User: What surface of the sulfur carrier protein ThiS, from Gemmatimonadota, does this antibody Fv cover?

Target: MSGDKAQDPGTGVEERGDGTGDGDGNEVLLRVNGQDRRIPAGTTVAGLLASLELVPGMVVVERNREIVDRSRYVEVELEPGDVLELVHFVGGG

Starting Fv: VH: DVQLQQSGAELVRPGASVKLSCKASGYTSAILIIHWVKQTPVHGLEWIGAILVALDENAYSQKFKGKATKTADKSSSTAYMELRSLTSEDSAVYYCTIPLLGTNYLAYWGQGTLVTVSS VL: DIVMTQSPKSMSMSVGERVTLSCKASENIGNKLSWYQQKPEQSPKLLIYGASNRYTGVPDRFTGSGSATDFTLTLSSVQAEDLADYYCGQGSNSLHTFGAGTKLELK

In silico complex, binder last:
């Protein structure tokens, strides 16, 4: 049932037929390291990193000008219009 | 305009410690990673380590573990590096530097801090 | 540890000459190489990143090239203000290493 979330007529394909960043549709539009990228709705930060073949422990994520704590990668869902910077950084050694 | 302002020159005795500072200004990303580099005529440029200021996360060159300790103050965008148990081998110019966002290319450099260890 | 080997150690040039500097990495680093310029009493300055991209404000007479292990910095026509030490560096695996430098002097 959660996967069957209806698209209201006022927010549906009419405004997002070309993959707009506003939606309960199949995909959301992000900006990642200055590049537009589409991902499935409901994708978490961890899911984005996996789709890019990036190791979470080796990457720092800034979302909308704020750092996402590494422990929250699995829980933070990406939203239409999110702006992300992904930077390799490995602490320790 | 990203700028790095480092603390002034230090003249110290063997066995002492010194704490150097590096203040970043004009940097707009929350991902502020400050690197430290040592320069001597004998060894050239040597990377000491880096600190992610917002999360207080450190990376160290193996050579400098135990010699250098890095800390940061997020509210002032300032990184610190303490060098302990100083010897003449620690006499150098120490730079802080920030890479281009998303890279390891060291784009912004402080003016350097001369540390002289003499008896 | 990735060893960066620069050659020559130094060279003397006249203004207007073409200069080629070499940097070799002990293992494949792809294109993840930087070139730095350091004038006396100054900090290093980034010239080239990603092997071939000029950093902001770098004149187009500076050209970086190469990949994998063999890299070159070329000055098409040396100017007096280009007299400096030149270093290559890399930061693969969050471990930075630098070459020993090439000193470019006026003849």
């Amino acid at each position: 049932m959660s996967g069957d979330k209806a698209q209201d007529p006022g927010t549906g394909v009419e405004e997002r037929g070309d993959g707009t960043g506003d939606g309960d549709g199949n995909e959301v539009l992000l900006r990642v390291n200055g590049q537009d990228r589409r991902i499935p709705a409901g994708t978490t930060v961890a899911g984005l990193l996996a789709s890019l073949e990036l190791v979470p422990g080796m990457v720092v994520v800034e979302r909308n000008r704020e750092i996402v704590d590494r422990s929250r990668y699995v829980e933070v869902e990406l939203e239409p219009g999110d702006v992300l910077e992904l930077v390799h950084f490995v602490g320790g050694g | 305009d990203v700028q790095l302002q480092q603390s002034g020159a230090e003249l110290v005795r063997p066995g002492a410690s010194v704490k150097l500072s590096c203040k970043a200004s004009g940097y707009t990303s929350a991902i502020l990673i400050i690197h430290w580099v040592k320069q001597t005529p004998v060894h050239g440029l040597e990377w000491i380590g880096a600190i992610l200021v917002a999360l207080d996360e450190n990376a160290y060159s193996q050579k400098f573990k135990g010699k250098a300790t890095k800390t940061a103050d997020k509210s002032s965008s300032t990184a610190y590096m303490e060098l302990r148990s100083l010897t003449s081998e620690d006499s150098a110019v120490y730079y802080c530097t920030i890479p281009l966002l998303g890279t390891n290319y060291l784009a912004y450099w402080g003016q350097g801090t001369l540390v002289t260890v003499s008896s | 540890d990735i060893v960066m080997t620069q050659s020559p150690k130094s060279m003397s040039m006249s203004v207007g000459e073409r200069v080629t500097l070499s940097c070799k990495a002990s293992e494949n680093i792809g294109n993840k190489l930087s070139w730095y310029q350091q004038k006396p009493e100054q900090s290093p300055k980034l010239l080239i990143y990603g092997a071939s991209n000029r950093y902001t404000g770098v004149p187009d007479r500076f050209t970086g090239s190469g990949s994998a292990t063999d890299f070159t910095l070329t000055l098409s026509s040396v100017q007096a203000e280009d007299l400096a030490d030149y270093y290559c560096g890399q930061g693969s695996n969050s471990l930075h290493t630098f070459g020993a430098g090439t000193k470019l002097e006026l003849k």

Reply: It covers strands bearing Val60, Glu62 and Glu85 through His88, nearby Ile67 and Arg70, and the tail from Phe89 onward. Numbering is sequential along each chain. All structures and binding effects here are computed, so they may be mistaken.

User: One candidate has leucine in place of heavy-chain Asn58, whose backbone bonds to target Gly92. It also has aspartate in place of light-chain Ser92 and glycine in place of light-chain Asn93, neither previously in steady contact. What happens?

Reply: A large predicted gain makes this the parent sequence. Leu58 keeps the backbone bond, Asp92 engages target His88, and light-chain Gly93 grazes it. Heavy-chain Tyr60 and Asn104 add hydrogen bonds to the target backbone. These may anchor the tail, though no single mutation can be credited.

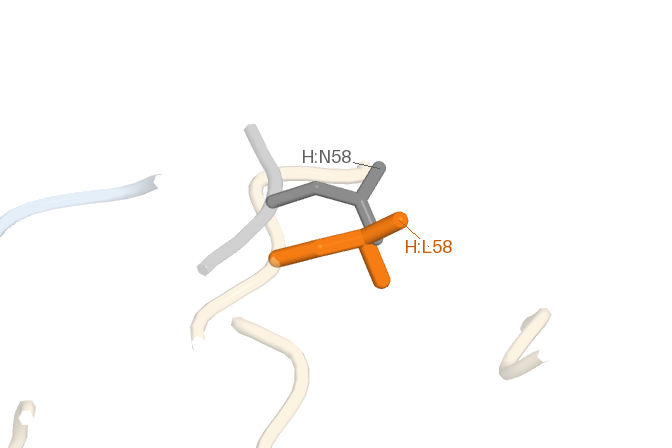
Leucine in place of heavy-chain Asn58, old side chain gray and new orange, with no target residue (blue in other close-ups) near enough to draw. These views use one predicted model apiece and draw its polar contacts as dashes; some don't hold up in repeat predictions, and the text doesn't count them.

User: What about threonine in place of light-chain Ser94, which hydrogen-bonds to target Val90's backbone?

Reply: That is expected to hurt. Threonine only brushes Val90, the pose shifts, and heavy-chain Tyr60 loses its bond to target Gly92. Branching may fit poorly here.

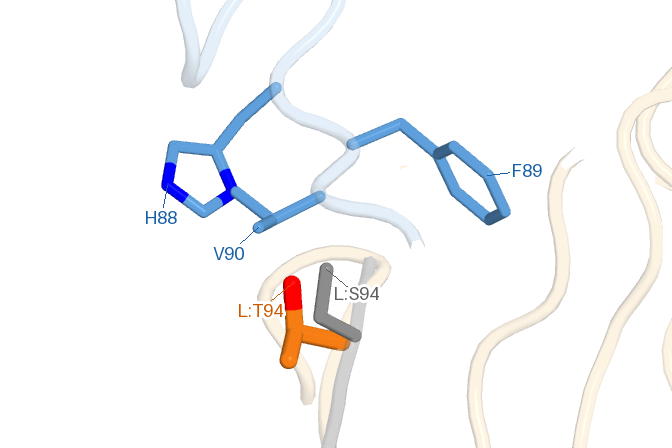
Threonine in place of light-chain Ser94, with target His88, Phe89 and Val90.

User: Take isoleucine in place of that Ser94, threonine in place of heavy-chain Ile33, which rests on target Phe89, and lysine in place of heavy-chain Gly102, which grazes target Glu85.

Reply: Together they bring a large predicted loss. Thr33 still meets Phe89 and Lys102 forms a salt bridge with Glu85, but the bonds to target Val90 and Gly92 vanish. A looser tail may outweigh the new charge pair.

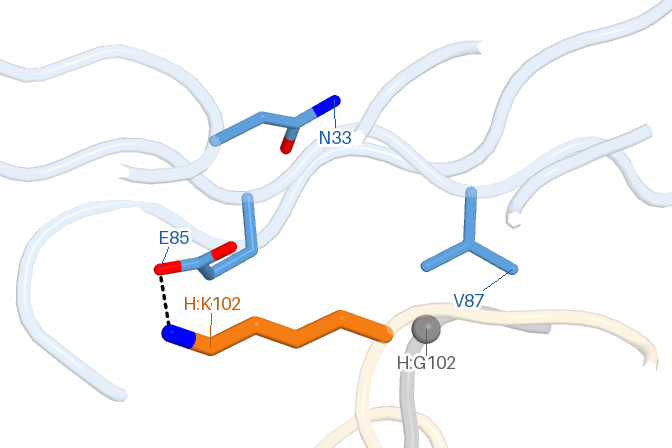
Lysine in place of heavy-chain Gly102, with target Asn33, Glu85 and Val87.

User: And valine in place of heavy-chain Ile31, which nestles among target Val60, Val61, Glu62, Ile67, Glu85 and Val87?

Reply: It is predicted to be very damaging. Valine reaches only Val60, Ile67 and Val87, probably underfilling the site.

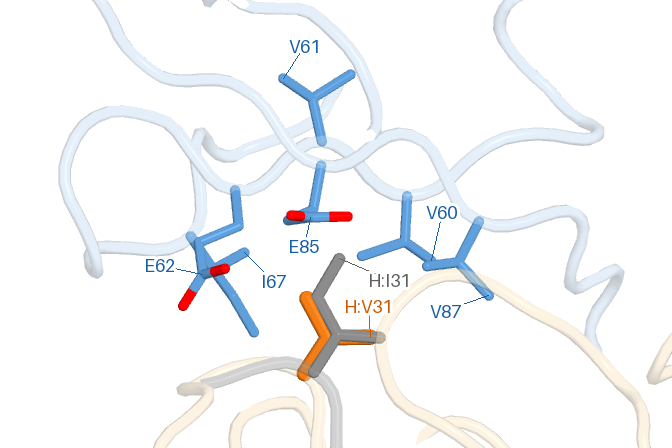
Valine in place of heavy-chain Ile31, with target Val60, Glu62, Ile67 and Val87.

User: How about lysine in place of heavy-chain Glu57, which forms a salt bridge with target Arg70?

Reply: This is expected to be a stronger binder and becomes the parent sequence. The pose shifts, and lysine lies against target Phe89 and Gly91. That packing apparently outweighs having a like charge near Arg70.

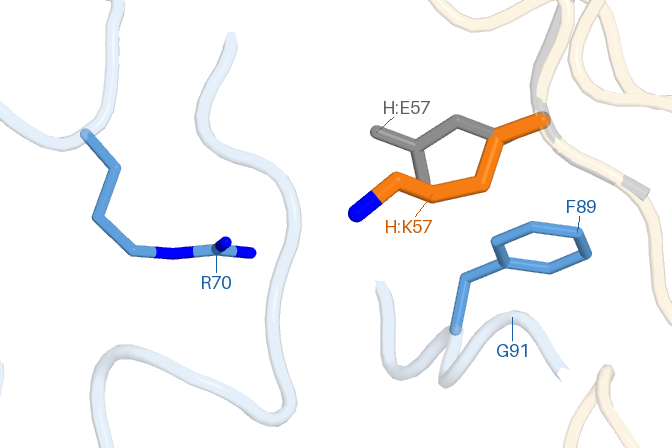
Lysine in place of heavy-chain Glu57, the old binder overlaid on the new pose, with target Arg70, Phe89 and Gly91.

User: Consider heavy-chain isoleucine in place of Ser29, tryptophan in place of Leu58 and isoleucine in place of Gly102. Ser29 hydrogen-bonds to target Glu62, Leu58 holds target Gly92, and Gly102 barely makes contact.

Reply: The predicted loss is large. No reliable pose emerges, so contacts cannot explain it.

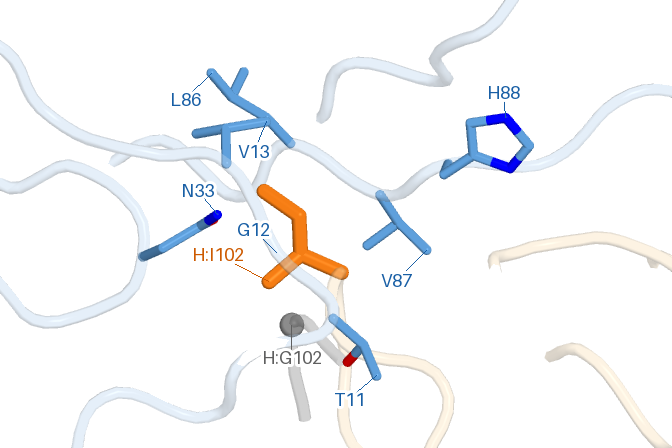
Isoleucine in place of heavy-chain Gly102, overlaid on the earlier pose, with target Asn33, Leu86, Val87 and His88.

User: What of serine in place of that Gly102, with tyrosine in place of light-chain Arg54, which has no steady contact?

Reply: The pair is predicted to be advantageous and joins the parent sequence. Ser102 touches target Asn33 and hydrogen-bonds to target Glu85, while Tyr54 makes no lasting contact. Serine is the likelier contributor, though it is not tested alone.

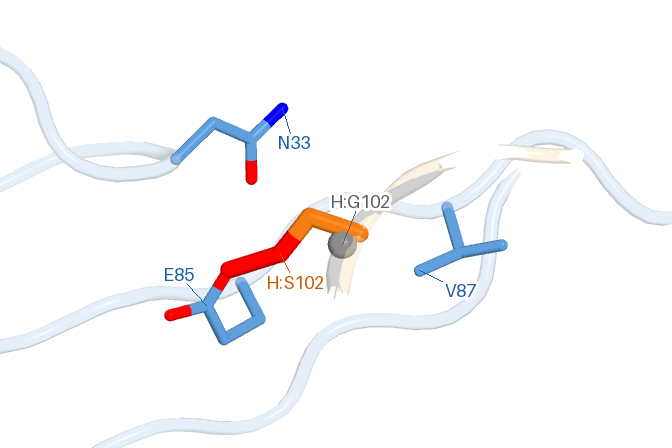
Serine in place of heavy-chain Gly102, with target Asn33, Glu85 and Val87.

User: Suppose the heavy chain takes isoleucine in place of that Ser102, leucine in place of Ile31 on the target's strands, and threonine in place of Ala59 on target Phe89.

Reply: Expect a much weaker binder. Leu31 and Thr59 keep their partners, and Ile102 trades the Glu85 bond for bonds to target Leu86 and His88. The pose shifts and heavy-chain Tyr60 releases the tail, perhaps the main cost.

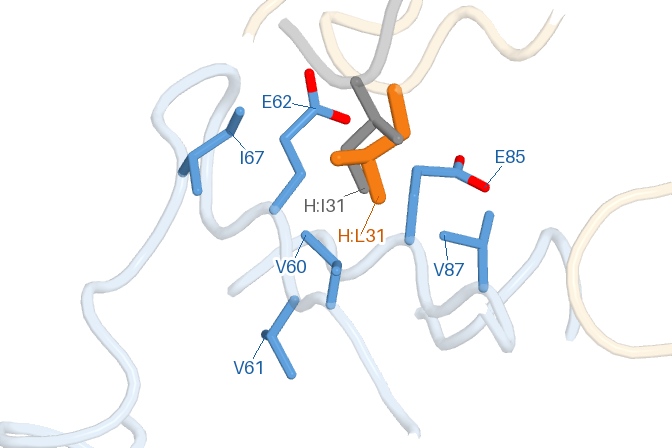
Leucine in place of heavy-chain Ile31, with target Val60, Glu62, Ile67 and Val87.

User: How does glutamine in place of light-chain Gly93, which skims target His88 and Phe89, fare?

Reply: It gives a predicted loss. Glutamine presses on His88, which loses its bonds to heavy-chain Asn104 and light-chain Asp92. A side chain here may crowd them.

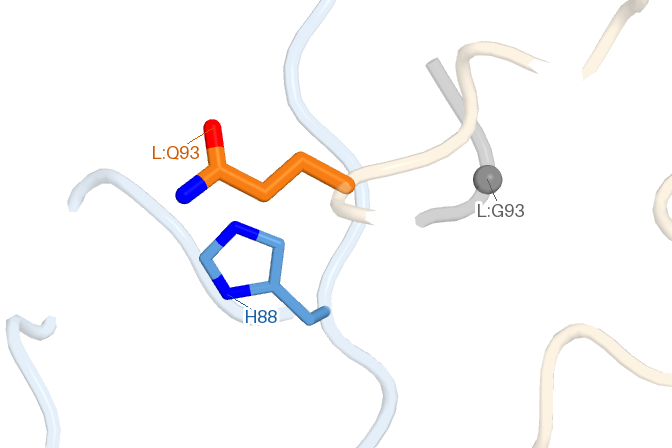
Glutamine in place of light-chain Gly93, the old binder overlaid on the new pose, with target His88.

User: Another candidate has methionine in place of heavy-chain Leu52, which contacts target Val60 and Phe89, and aspartate in place of heavy-chain Ser102, Glu85's partner.

Reply: Those are expected to hurt badly. Methionine keeps both contacts and adds target Ile67. Aspartate replaces a hydrogen bond with a negative charge beside Glu85, making repulsion a plausible cause.

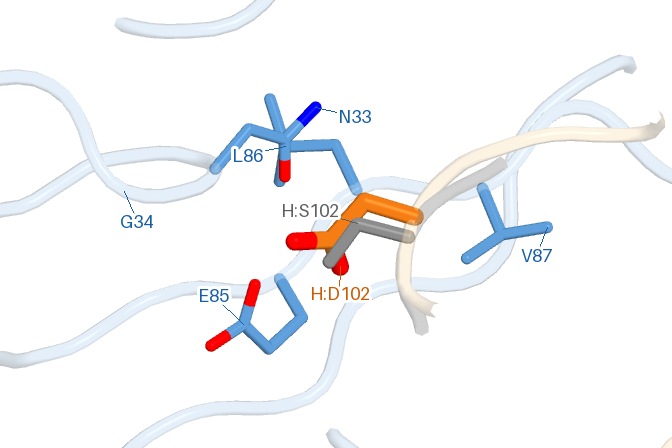
Aspartate in place of heavy-chain Ser102, with target Asn33 and Glu85.

User: What about tyrosine in place of heavy-chain Asn104 and serine in place of light-chain Asp92? Both current residues bond to target His88.

Reply: The result is expected to be a weaker binder. Tyrosine still bonds to His88 and reaches target Gly10 and Thr11, but serine loses contact. The added reach may not repay that loss.

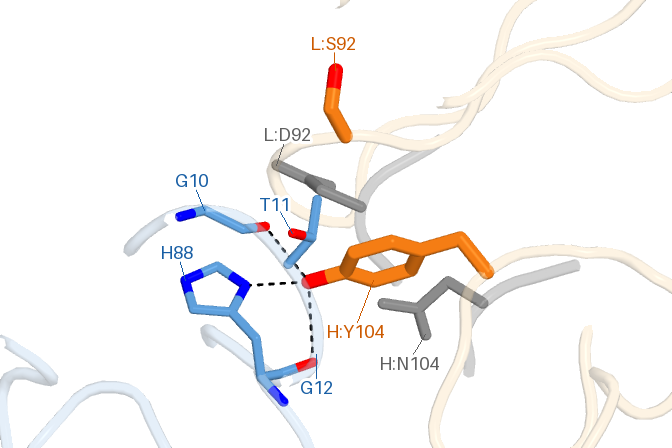
Tyrosine in place of heavy-chain Asn104 and serine in place of light-chain Asp92, the old binder overlaid on the new pose, with target Gly10, Thr11 and His88.

User: And aspartate in place of heavy-chain Ser29, which hydrogen-bonds to target Glu62?

Reply: A large predicted loss follows. The bond gives way to neighboring negative charges, which probably repel, and light-chain Ser94 also lets go of target Val90.

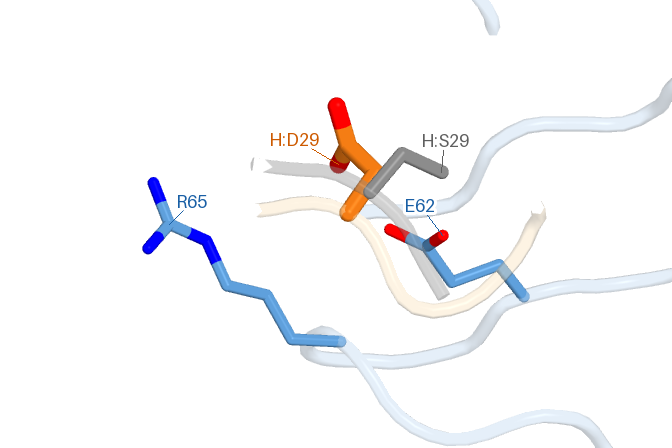
Aspartate in place of heavy-chain Ser29, with target Glu62 and Arg65.

User: Take heavy-chain alanine in place of that Ser29, asparagine in place of Leu55, which touches target Ile67, and arginine in place of Lys57, which lies on target Phe89 and Gly91.

Reply: This set is predicted to be highly damaging. The pose is too uncertain to show why, although alanine cannot supply serine's hydroxyl.

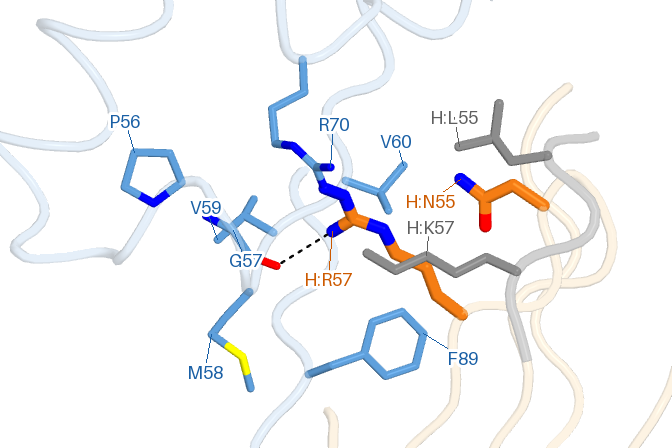
Arginine in place of heavy-chain Lys57 and asparagine in place of heavy-chain Leu55, with target Val60, Arg70 and Phe89.

User: What does alanine in place of heavy-chain Leu52, between target Val60 and Phe89, do?

Reply: It is expected to hurt greatly. Alanine reaches only Phe89, and bonds to target His88 and Gly92 disappear. Heavy-chain Leu55 now touches Val60, but seemingly cannot replace the missing bulk.

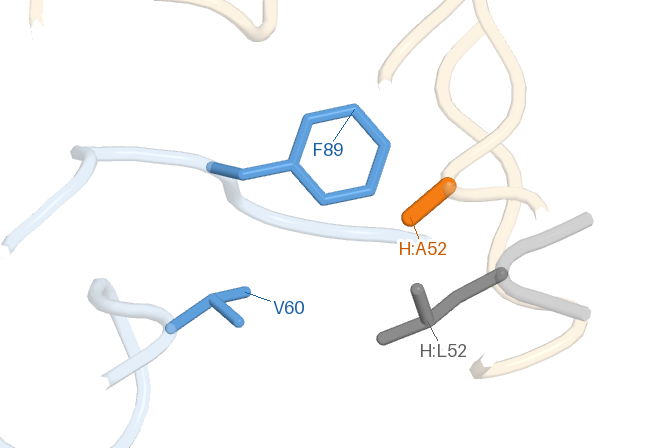
Alanine in place of heavy-chain Leu52, with target Val60 and Phe89.

User: And glycine in place of heavy-chain Ala59, which sits against target Phe89?

Reply: That is expected to be a far weaker binder. Glycine hardly meets Phe89, heavy-chain Lys57 loses its packing, and heavy-chain Tyr60 loses its bond to target Gly92. The methyl group probably helps seat the tail.

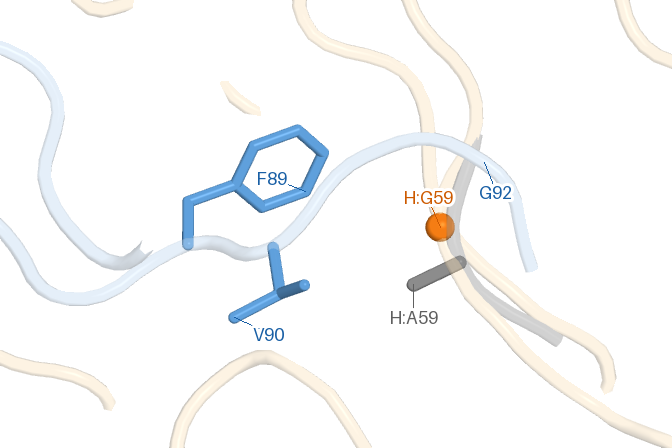
Glycine in place of heavy-chain Ala59, with target Phe89, Val90 and Gly92.

User: Which candidate comes out best, and what does this target want?

Reply: The parent sequence carrying heavy-chain Lys57, Leu58 and Ser102 and light-chain Tyr54, Asp92 and Gly93 shows a large predicted gain over the start, with a confidently modelled interface.

Final Fv: VH: DVQLQQSGAELVRPGASVKLSCKASGYTSAILIIHWVKQTPVHGLEWIGAILVALDKLAYSQKFKGKATKTADKSSSTAYMELRSLTSEDSAVYYCTIPLLSTNYLAYWGQGTLVTVSS VL: DIVMTQSPKSMSMSVGERVTLSCKASENIGNKLSWYQQKPEQSPKLLIYGASNYYTGVPDRFTGSGSATDFTLTLSSVQAEDLADYYCGQGDGSLHTFGAGTKLELK

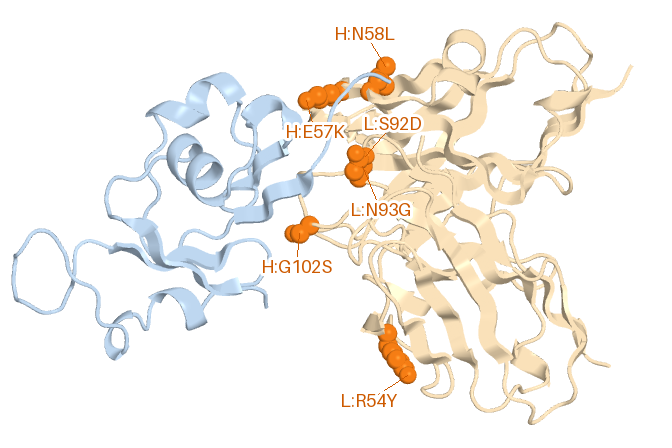
The final complex, target pale blue and binder pale orange, with side chains that differ from the start as orange spheres.

The predictions favor nonpolar cover for target Val60, Ile67, Val87 and Phe89, supplied by heavy-chain Ile31, Ile33, Leu52, Leu55 and Ala59, with Lys57 alongside. They favor small hydroxyl side chains at heavy-chain 29 and 102, facing target Glu62 and Glu85. Hydrogen bonds hold the target from His88 through the tail, using heavy-chain Leu58, Tyr60 and Asn104 and light-chain Asp92 and Ser94, with glycine leaving room at light-chain 93.

They disfavor acids beside those glutamates, smaller side chains at heavy-chain 31, 52 or 59, branching at light-chain 94, and new contacts that come at the expense of the tail's backbone bonds.